Designing a nanobody against a Sphingobacterium DUF5004 protein

The surface this nanobody covers, on a DUF5004 domain-containing protein from Sphingobacterium, is a patch of strands with exposed hydrophobic side chains, bordered by loops carrying glycines and acidic residues. Every structure and binding change described here is computed, not measured.

Target: MKGITFRTWMFLLTGTILMGLSSCSKETVDNIGRDTALNIIRSNKWFDVVKTTSVADQADVRVMLVGEGENMEFKSNGYAYVYGAEGGTSSYSYSMPTSKKMIFDDVEYDIQENIVQTVAKFTLVNTAGNITTKIEFRRR

Starting nanobody: EVQLVESGGGLVQAGGSLGLSCSASGLILSFYSNGWYRQAPGKQREFVARIISAHNKNYADTVKGRFTISRDNAKNTVYLQMNSLKPEDTAVYYCSSQGVIPGRYWGQGTLVTVSS

A model of the two together, with the target as the first chain:
């Protein structure tokens, strides 16, 4: 009968693989998370896209980037297109350098949610000096 | 108090060019969607151009390729450069800044007349 040595060898091999994945895969896990988030973002239409600009001691300013009758689609070519808008289709450049960051319209934002775990919305946040900019994207 | 003040209107011959400007006080234009609209006598006000950012601009099909919208954030001013003007471009031109809250602000307008 094969004893403790064979079982110990299997546990050591399993432990080594898990440690290897953990120590080697930090960047790989982020890339998987980013690519999964991009797939979710690209597979959905986004609605009611609101940009809020805040300066201390002033009322917030809110602008609809995607309003009633409009939608936004993120395409694999690196552009997000707004359809249904007055004046025709418009676009914003975008990319995700990490699972937690998006460059949108040439500004880098932190992604507030874990997009893989969040079904209904995501929020971009940037702070530059005393100005905070948030962009909320909602799907239906 | 918010004010949008257009300037640069006037009489110009067909094929000519004219630059409009809109200076804002009481708001920071770069926080808003900024645009130009026009209204010819007896017609409804129509969209001309919109700028949300330096990289996101829209134009009505009737002006695309001839008109350029831009914004100078340091001067808190939005511009409309109008080239290759046609008599059909004759209208009062209105500057607009739009948010959700507050809603939309309008200037008082500047007259552009294009003679044939």
């Amino acid at each position: 009968m094969k004893g403790i040595t064979f079982r110990t060898w299997m546990f050591l091999l399993t432990g080594t693989i898990l440690m290897g994945l953990s120590s080697c895969s930090k960047e790989t896990v982020d890339n998987i998370g980013r690519d999964t988030a991009l797939n979710i973002i690209r597979s959905n239409k986004w609605f009611d896209v609101v940009k809020t600009t805040s300066v201390a001691d002033q009322a917030d300013v809110r602008v609809m980037l995607v309003g009633e009758g409009e939608n936004m689609e993120f395409k694999s070519n690196g552009y997000a297109y707004v359809y249904g808008a007055e004046g025709g289709t418009s676009s914003y450049s975008y990319s995700m350098p990490t699972s937690k960051k998006m460059i949108f319209d040439d500004v880098e934002y932190d992604i507030q949610e874990n997009i893989v775990q969040t079904v209904a919305k995501f929020t971009l946040v940037n702070t530059a000096g005393n100005i905070t900019t948030k962009i909320e994207f909602r799907r239906r | 108090e918010v004010q949008l003040v257009e300037s640069g209107g006037g009489l110009v011959q067909a094929g000519g060019s004219l630059g409009l400007s809109c200076s804002a006080s009481g708001l920071i234009l770069s926080f808003y969607s900024n645009g130009w609209y026009r209204q010819a006598p007896g017609k409804q006000r129509e969209f001309v151009a919109r700028i949300i950012s330096a990289h996101n601009k829209n134009y009505a099909d009737t002006v695309k390729g001839r008109f350029t919208i831009s914004r100078d954030n340091a001067k808190n001013t939005v511009y409309l450069q109008m080239n290759s003007l046609k008599p059909e471009d004759t209208a009062v031109y209105y500057c607009s800044s739009q948010g959700v809250i507050p809603g939309r602000y309008w200037g008082q307008g500047t007259l552009v007349t294009v003679s044939s």

Numbering runs sequentially along each chain, without an antibody scheme, and all edits are in the binder. Initially, its CDR1 loop rests Phe31 on target Thr53, Val55, Val61 and Ile131. CDR2 hydrogen-bonds to target Ser91, Asp105 and Asp106, while Val100 in CDR3 pairs backbones with target Arg62. This sequence is the current lead until a design outperforms it.

The first design combines p.Gln98Lys, p.Gly99Asn and p.Ile101Asp, which are predicted to improve binding. These CDR3 positions only graze the strand around target Arg62 beforehand. Lys98 and Asn99 remain at its fringe, and Asp101 finds no stable partner, so the contacts do not explain the gain. All three edits pass into the current lead.

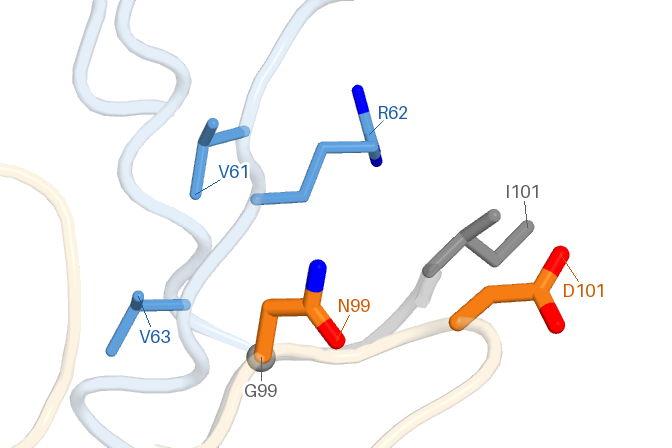
Edits p.Gly99Asn and p.Ile101Asp beside target Val61, Arg62 and Val63, with old side chains gray, new ones orange and target residues blue. The close-ups each come from a single predicted structure, whose polar contacts are dashed; the text follows the consensus of the predictions, so the two can differ.

After p.Ala54Asn in CDR2, predicted affinity is much lower. Ala54 has no lasting target contact, yet with asparagine the nanobody cannot be placed reliably. No lost side-chain interaction accounts for this, and the edit is dropped.

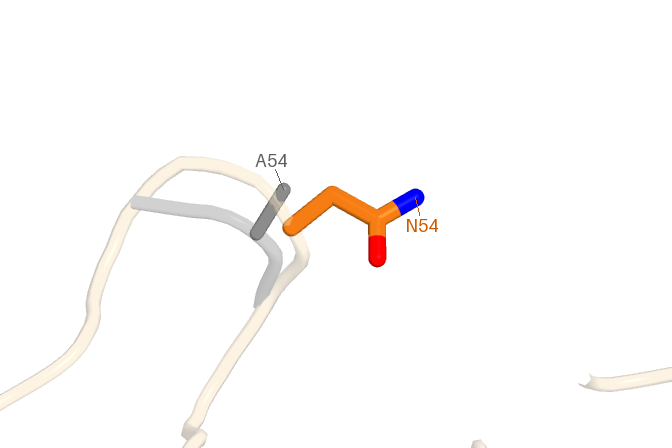
Edit p.Ala54Asn, with no target residue near enough to draw.

The p.Pro102Thr edit in CDR3 boosts predicted affinity and joins the current lead. Neither residue holds a target contact, but elsewhere Ser33 now packs against target Val63, Asn56 hydrogen-bonds to target Ser90, and Asn99 to the backbone of target Asp60. Removing proline's rigid ring may let the loop settle more favorably.

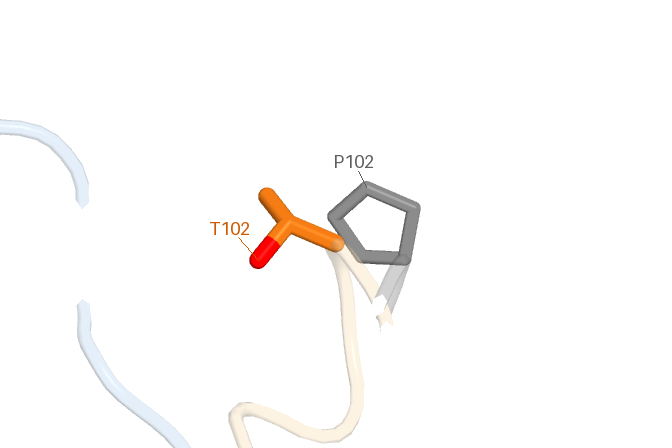
Edit p.Pro102Thr, with no target residue close enough to show.

For the design with p.Ser33Trp, p.Ser53Leu and p.Tyr59Ser, modelled affinity declines. Leu53 trades a hydrogen bond to target Asp105 for packing against target Lys51, Leu65, Tyr92, Phe104 and Asp105. Trp33 loosens the contact with target Val63, and position 59 stays peripheral. Although new backbone bonds form, Ile52 leaves target Leu65 and Asn99 loses its bonds to target Asp60 and Arg62. The added bulk may shift the binder, and the current lead stays.

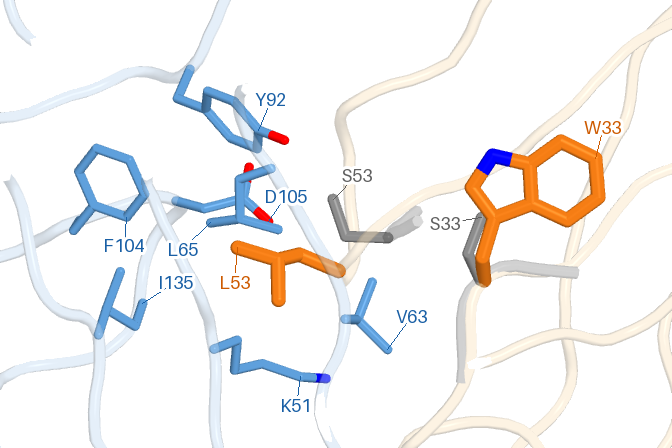
Edits p.Ser53Leu and p.Ser33Trp near target Lys51, Val63, Leu65, Tyr92, Phe104 and Asp105.

Between the current lead and a design with p.Phe31Pro, p.Ser33Thr and p.Ile52Phe, the better predicted binder is by far the current lead. The edits replace Phe31 in its hydrophobic patch, Ser33 against target Val63 and Ile52 against target Leu65, leaving no dependable binding position. Losing the broad aromatic face of Phe31 is a plausible cause, though untested alone.

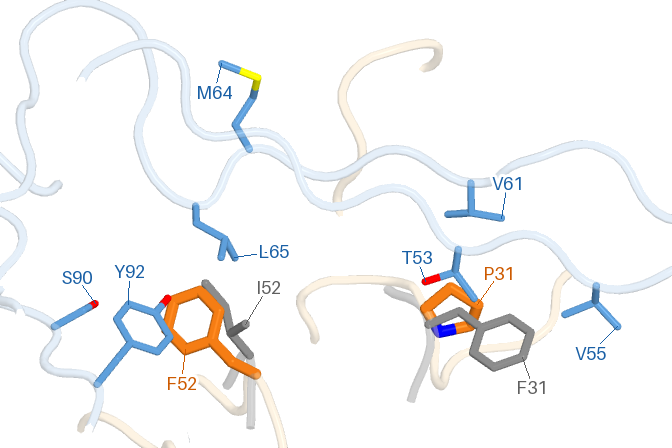
Edits p.Phe31Pro and p.Ile52Phe near target Thr53, Val55, Val61, Leu65 and Tyr92.

Together, p.Asn58Leu and p.Asp101Pro sharply reduce predicted binding and are discarded. In the current lead, Asn58 hydrogen-bonds to the backbone of target Gly88, and Asp101 now forms a salt bridge with target Arg62. Neither replacement can supply that polar chemistry, which may be why the modelled complex is so uncertain.

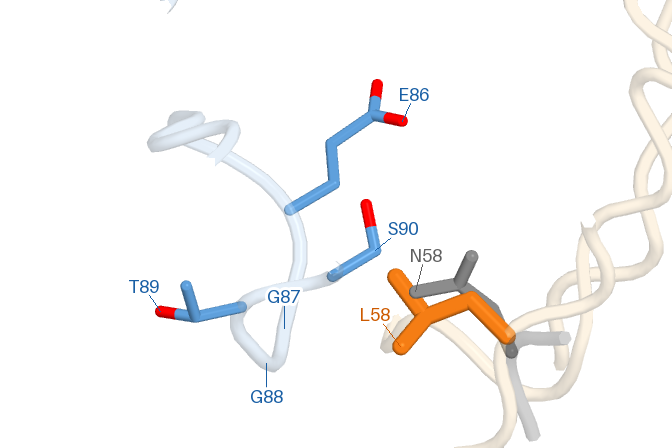
Edit p.Asn58Leu beside the target stretch from Glu86 to Ser90.

After p.Tyr32Asn, p.Ser53Gly and p.Asn56Asp, computed affinity is far lower, with no convincing arrangement of the complex. Tyr32 had covered target Val61, Ser53 had bonded to target Asp105, and Asn56 had engaged target Ser90, Ser91 and Tyr92. Aspartate loses the amide's hydrogen-bond donor and brings negative charge toward an acidic region, a possible contributor. None of the edits is kept.

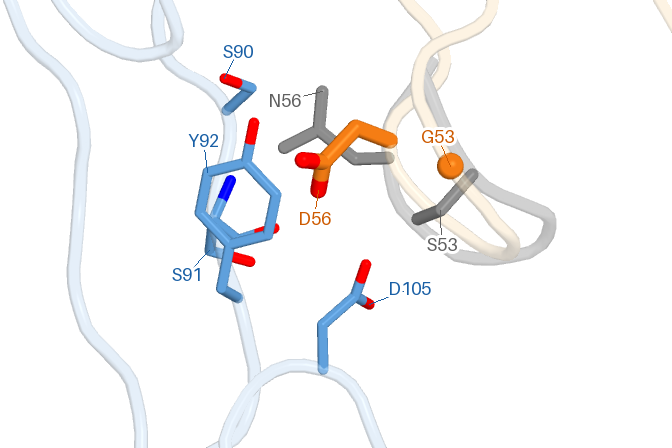
Edits p.Asn56Asp and p.Ser53Gly laid onto the earlier pose, with target Ser90, Ser91, Tyr92 and Asp105.

The p.Val100Leu edit leaves predicted affinity essentially untouched. Leucine keeps the backbone bond to target Arg62 and the packing against Arg62 and Met64. It reaches target Val50 but gives up Val63, as does binder Ser33. This looks like an even exchange of contacts, and Val100 remains.

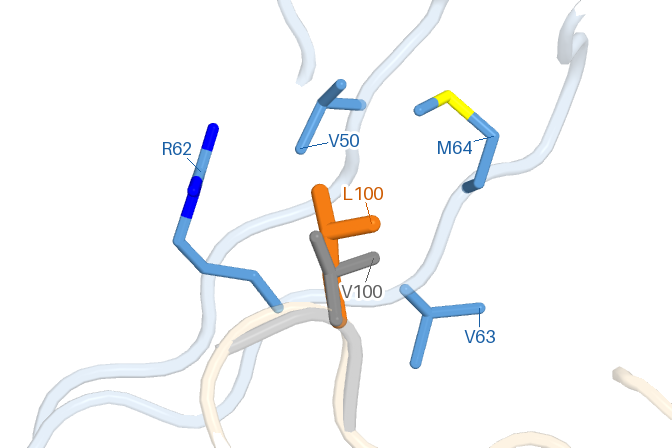
Edit p.Val100Leu among target Val50, Arg62, Val63 and Met64.

For the design with p.Ile52Val and p.Ser53Gly, predicted affinity improves, making it the current lead. The smaller residues give up packing on target Leu65 and the serine's bond to target Asp105, and a few CDR1 and CDR3 contacts fade. However, the backbones of Ala54 and His55 now both bond to Asp105. Trimming CDR2 may let it fit around this carboxylate, and Gly53 is evidently acceptable in this combination.

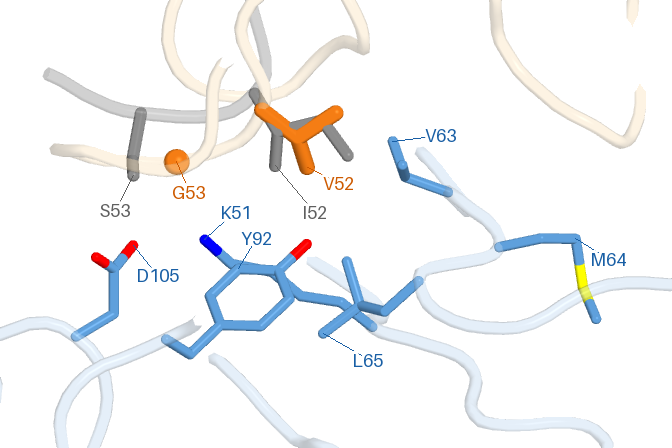
Edits p.Ile52Val and p.Ser53Gly near target Lys51, Leu65, Tyr92 and Asp105.

Of the current lead and a design carrying p.Arg50Lys and p.Asn56Val, the current lead is expected to bind far better. Lys50 keeps the positive charge but reproduces neither arginine's salt bridge nor its backbone hydrogen bond with target Glu86. Val56 still packs on target Tyr92 but cannot bond to Ser90 or Ser91, and His55 loses its backbone bond to target Asp105. Precise polar geometry seems to matter here.

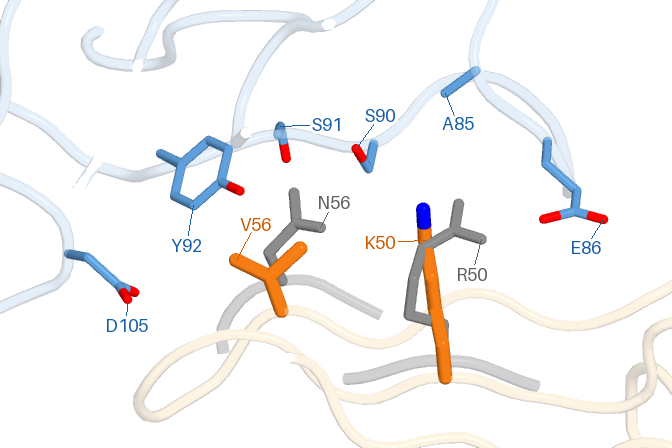
Edits p.Asn56Val and p.Arg50Lys near target Glu86, Ser90, Ser91 and Tyr92.

What p.Asn58Glu does to predicted binding is reduce it greatly, so Asn58 stays. Its hydrogen bonds to target Gly88 and Ser90 disappear, and binder Phe47 and Arg50 lose contacts with target Glu86. A longer, negatively charged side chain probably disturbs this already acidic loop.

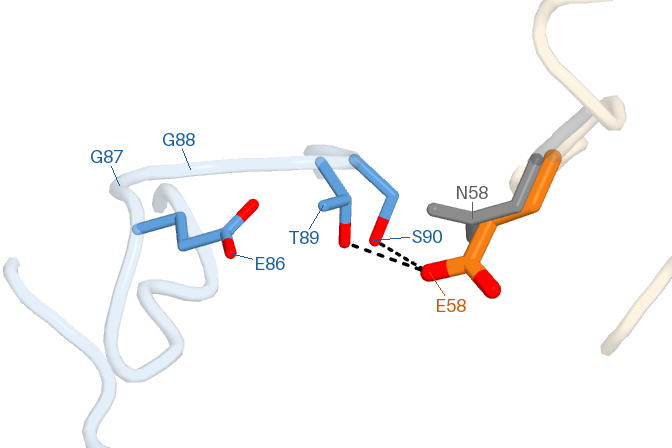
Edit p.Asn58Glu alongside target Glu86, Gly87, Gly88, Thr89 and Ser90.

After p.Tyr32Val, p.Asn58Thr and p.Val100Tyr, modelled affinity is about the same, and the current lead stands. Val32 only brushes target Val61, Thr58 swaps hydrogen bonds for packing on target Gly87, and Tyr100 preserves the backbone bond to target Arg62. Phe31 and Asn99 lose some contacts, perhaps offset by framework Tyr37 newly engaging target Glu86.

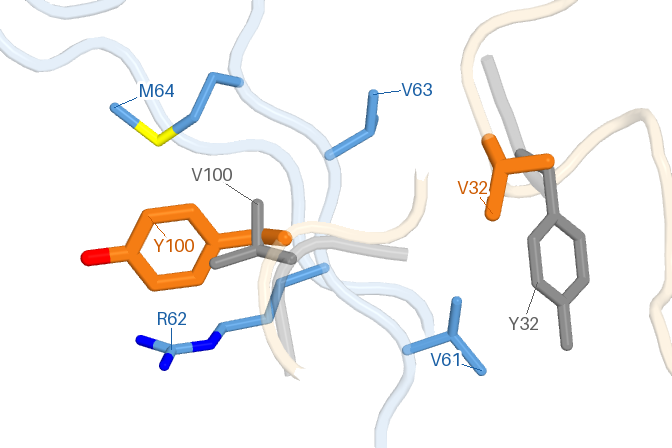
Edits p.Val100Tyr and p.Tyr32Val along target Val61, Arg62, Val63 and Met64.

The combination of p.Tyr32Phe, p.Ser33Phe and p.Tyr59Arg severely compromises predicted affinity and is set aside. Phe32 still covers target Val61, Phe33 adds packing on target Val63 and Met64, and Arg59 remains marginal. Asn99 loses its bond to the backbone of target Arg62, as it did with Trp33. Crowding is possible, but the contacts hardly explain so large a drop.

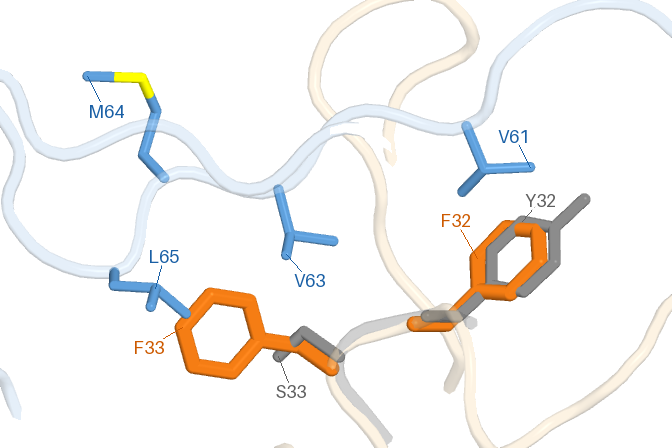
Edits p.Tyr32Phe and p.Ser33Phe facing target Val61, Val63, Met64 and Leu65.

For the design with p.Tyr32Val, p.Tyr59His and p.Val100Lys, computed affinity declines steeply, and no reliable complex emerges. Val32 appeared in a neutral design and Tyr59 scarcely reaches the target, so suspicion falls on Lys100, which would put positive charge at a packing site beside target Arg62. That remains an inference, and all three edits are dropped.

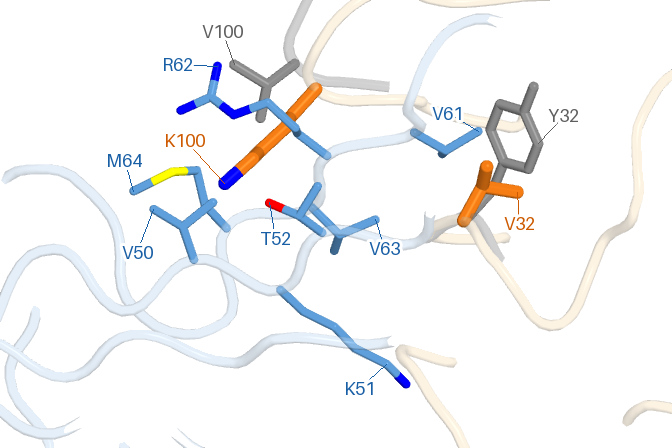
Edits p.Val100Lys and p.Tyr32Val overlaid on the earlier pose, near target Val50, Val61, Arg62 and Met64.

Comparing the current lead with its p.Gly53Lys variant, the much stronger predicted binder is the current lead. Gly53 sits lightly against target Lys51 and Asp105, whereas the variant cannot be positioned with confidence. Despite the nearby aspartate, lysine may crowd the loop or be repelled by Lys51.

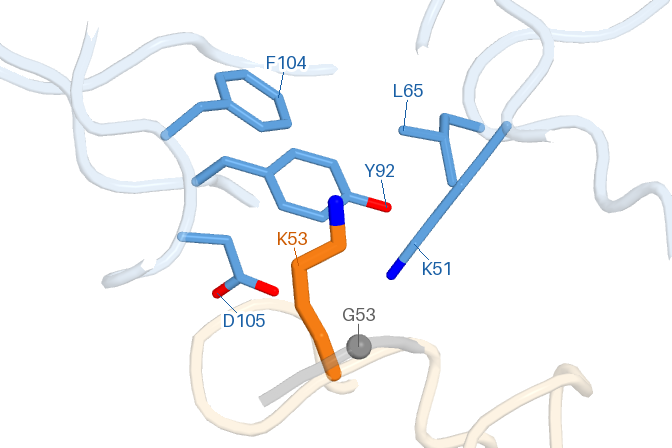
Edit p.Gly53Lys placed on the earlier pose, among target Lys51, Leu65, Tyr92, Phe104 and Asp105.

Together, p.Ser33Glu, p.Ala54Asn and p.Asn58Gly do essentially nothing to predicted binding and are not adopted. Glu33 stays at the edge of target Val63. Gly58 forfeits the bonds to target Gly88 and Ser90, while Asn54 adds a hydrogen bond and packing with target Asp105, perhaps compensating. Asn54 fared very badly earlier, so its effect appears to depend on its neighbors.

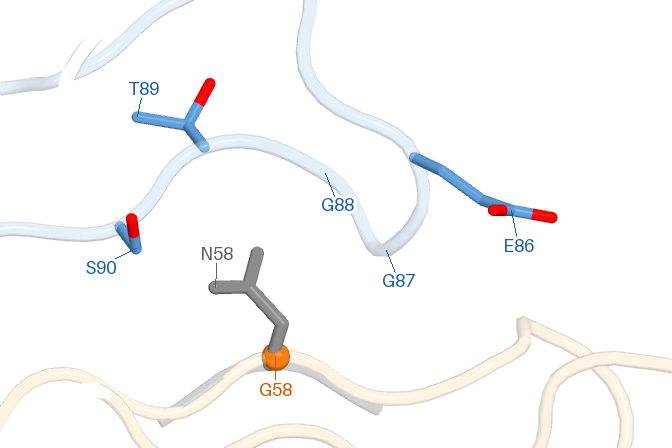
Edit p.Asn58Gly next to the target stretch from Glu86 to Ser90.

The best design overall carries p.Ile52Val, p.Ser53Gly, p.Gln98Lys, p.Gly99Asn, p.Ile101Asp and p.Pro102Thr. It has a confidently modelled interface and is predicted to bind far better than the starting nanobody.

Final nanobody: EVQLVESGGGLVQAGGSLGLSCSASGLILSFYSNGWYRQAPGKQREFVARIVGAHNKNYADTVKGRFTISRDNAKNTVYLQMNSLKPEDTAVYYCSSKNVDTGRYWGQGTLVTVSS

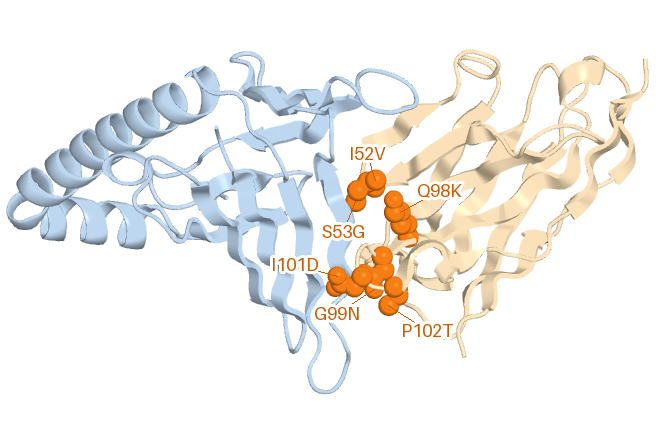
The whole final complex, with the target pale blue, the binder pale orange and side chains that differ from the start as orange spheres.

On this target's strands, the predictions favor hydrophobic cover from binder Phe31 over target Thr53, Val55, Val61 and Ile131, and an uncharged packing residue at binder position 100, backbone-paired with target Arg62. In the best design, Asn99 and Asp101 also engage that arginine, and threonine is preferred to proline at 102.

Along the target's loops, they favor a compact CDR2, with Val52 and Gly53, whose backbone bonds to target Asp105 while His55 reaches target Asp106. They also favor keeping Arg50 for target Glu86 and Asn56 for target Ser90 and Ser91. Binder position 58 suits asparagine, with threonine or glycine tolerated in combinations. The clearest things to avoid are glutamate at 58 and lysine at 53. Designs with aromatic bulk at 33, leucine at 53 or lysine at 100 also fare worse, although those edits never appear alone.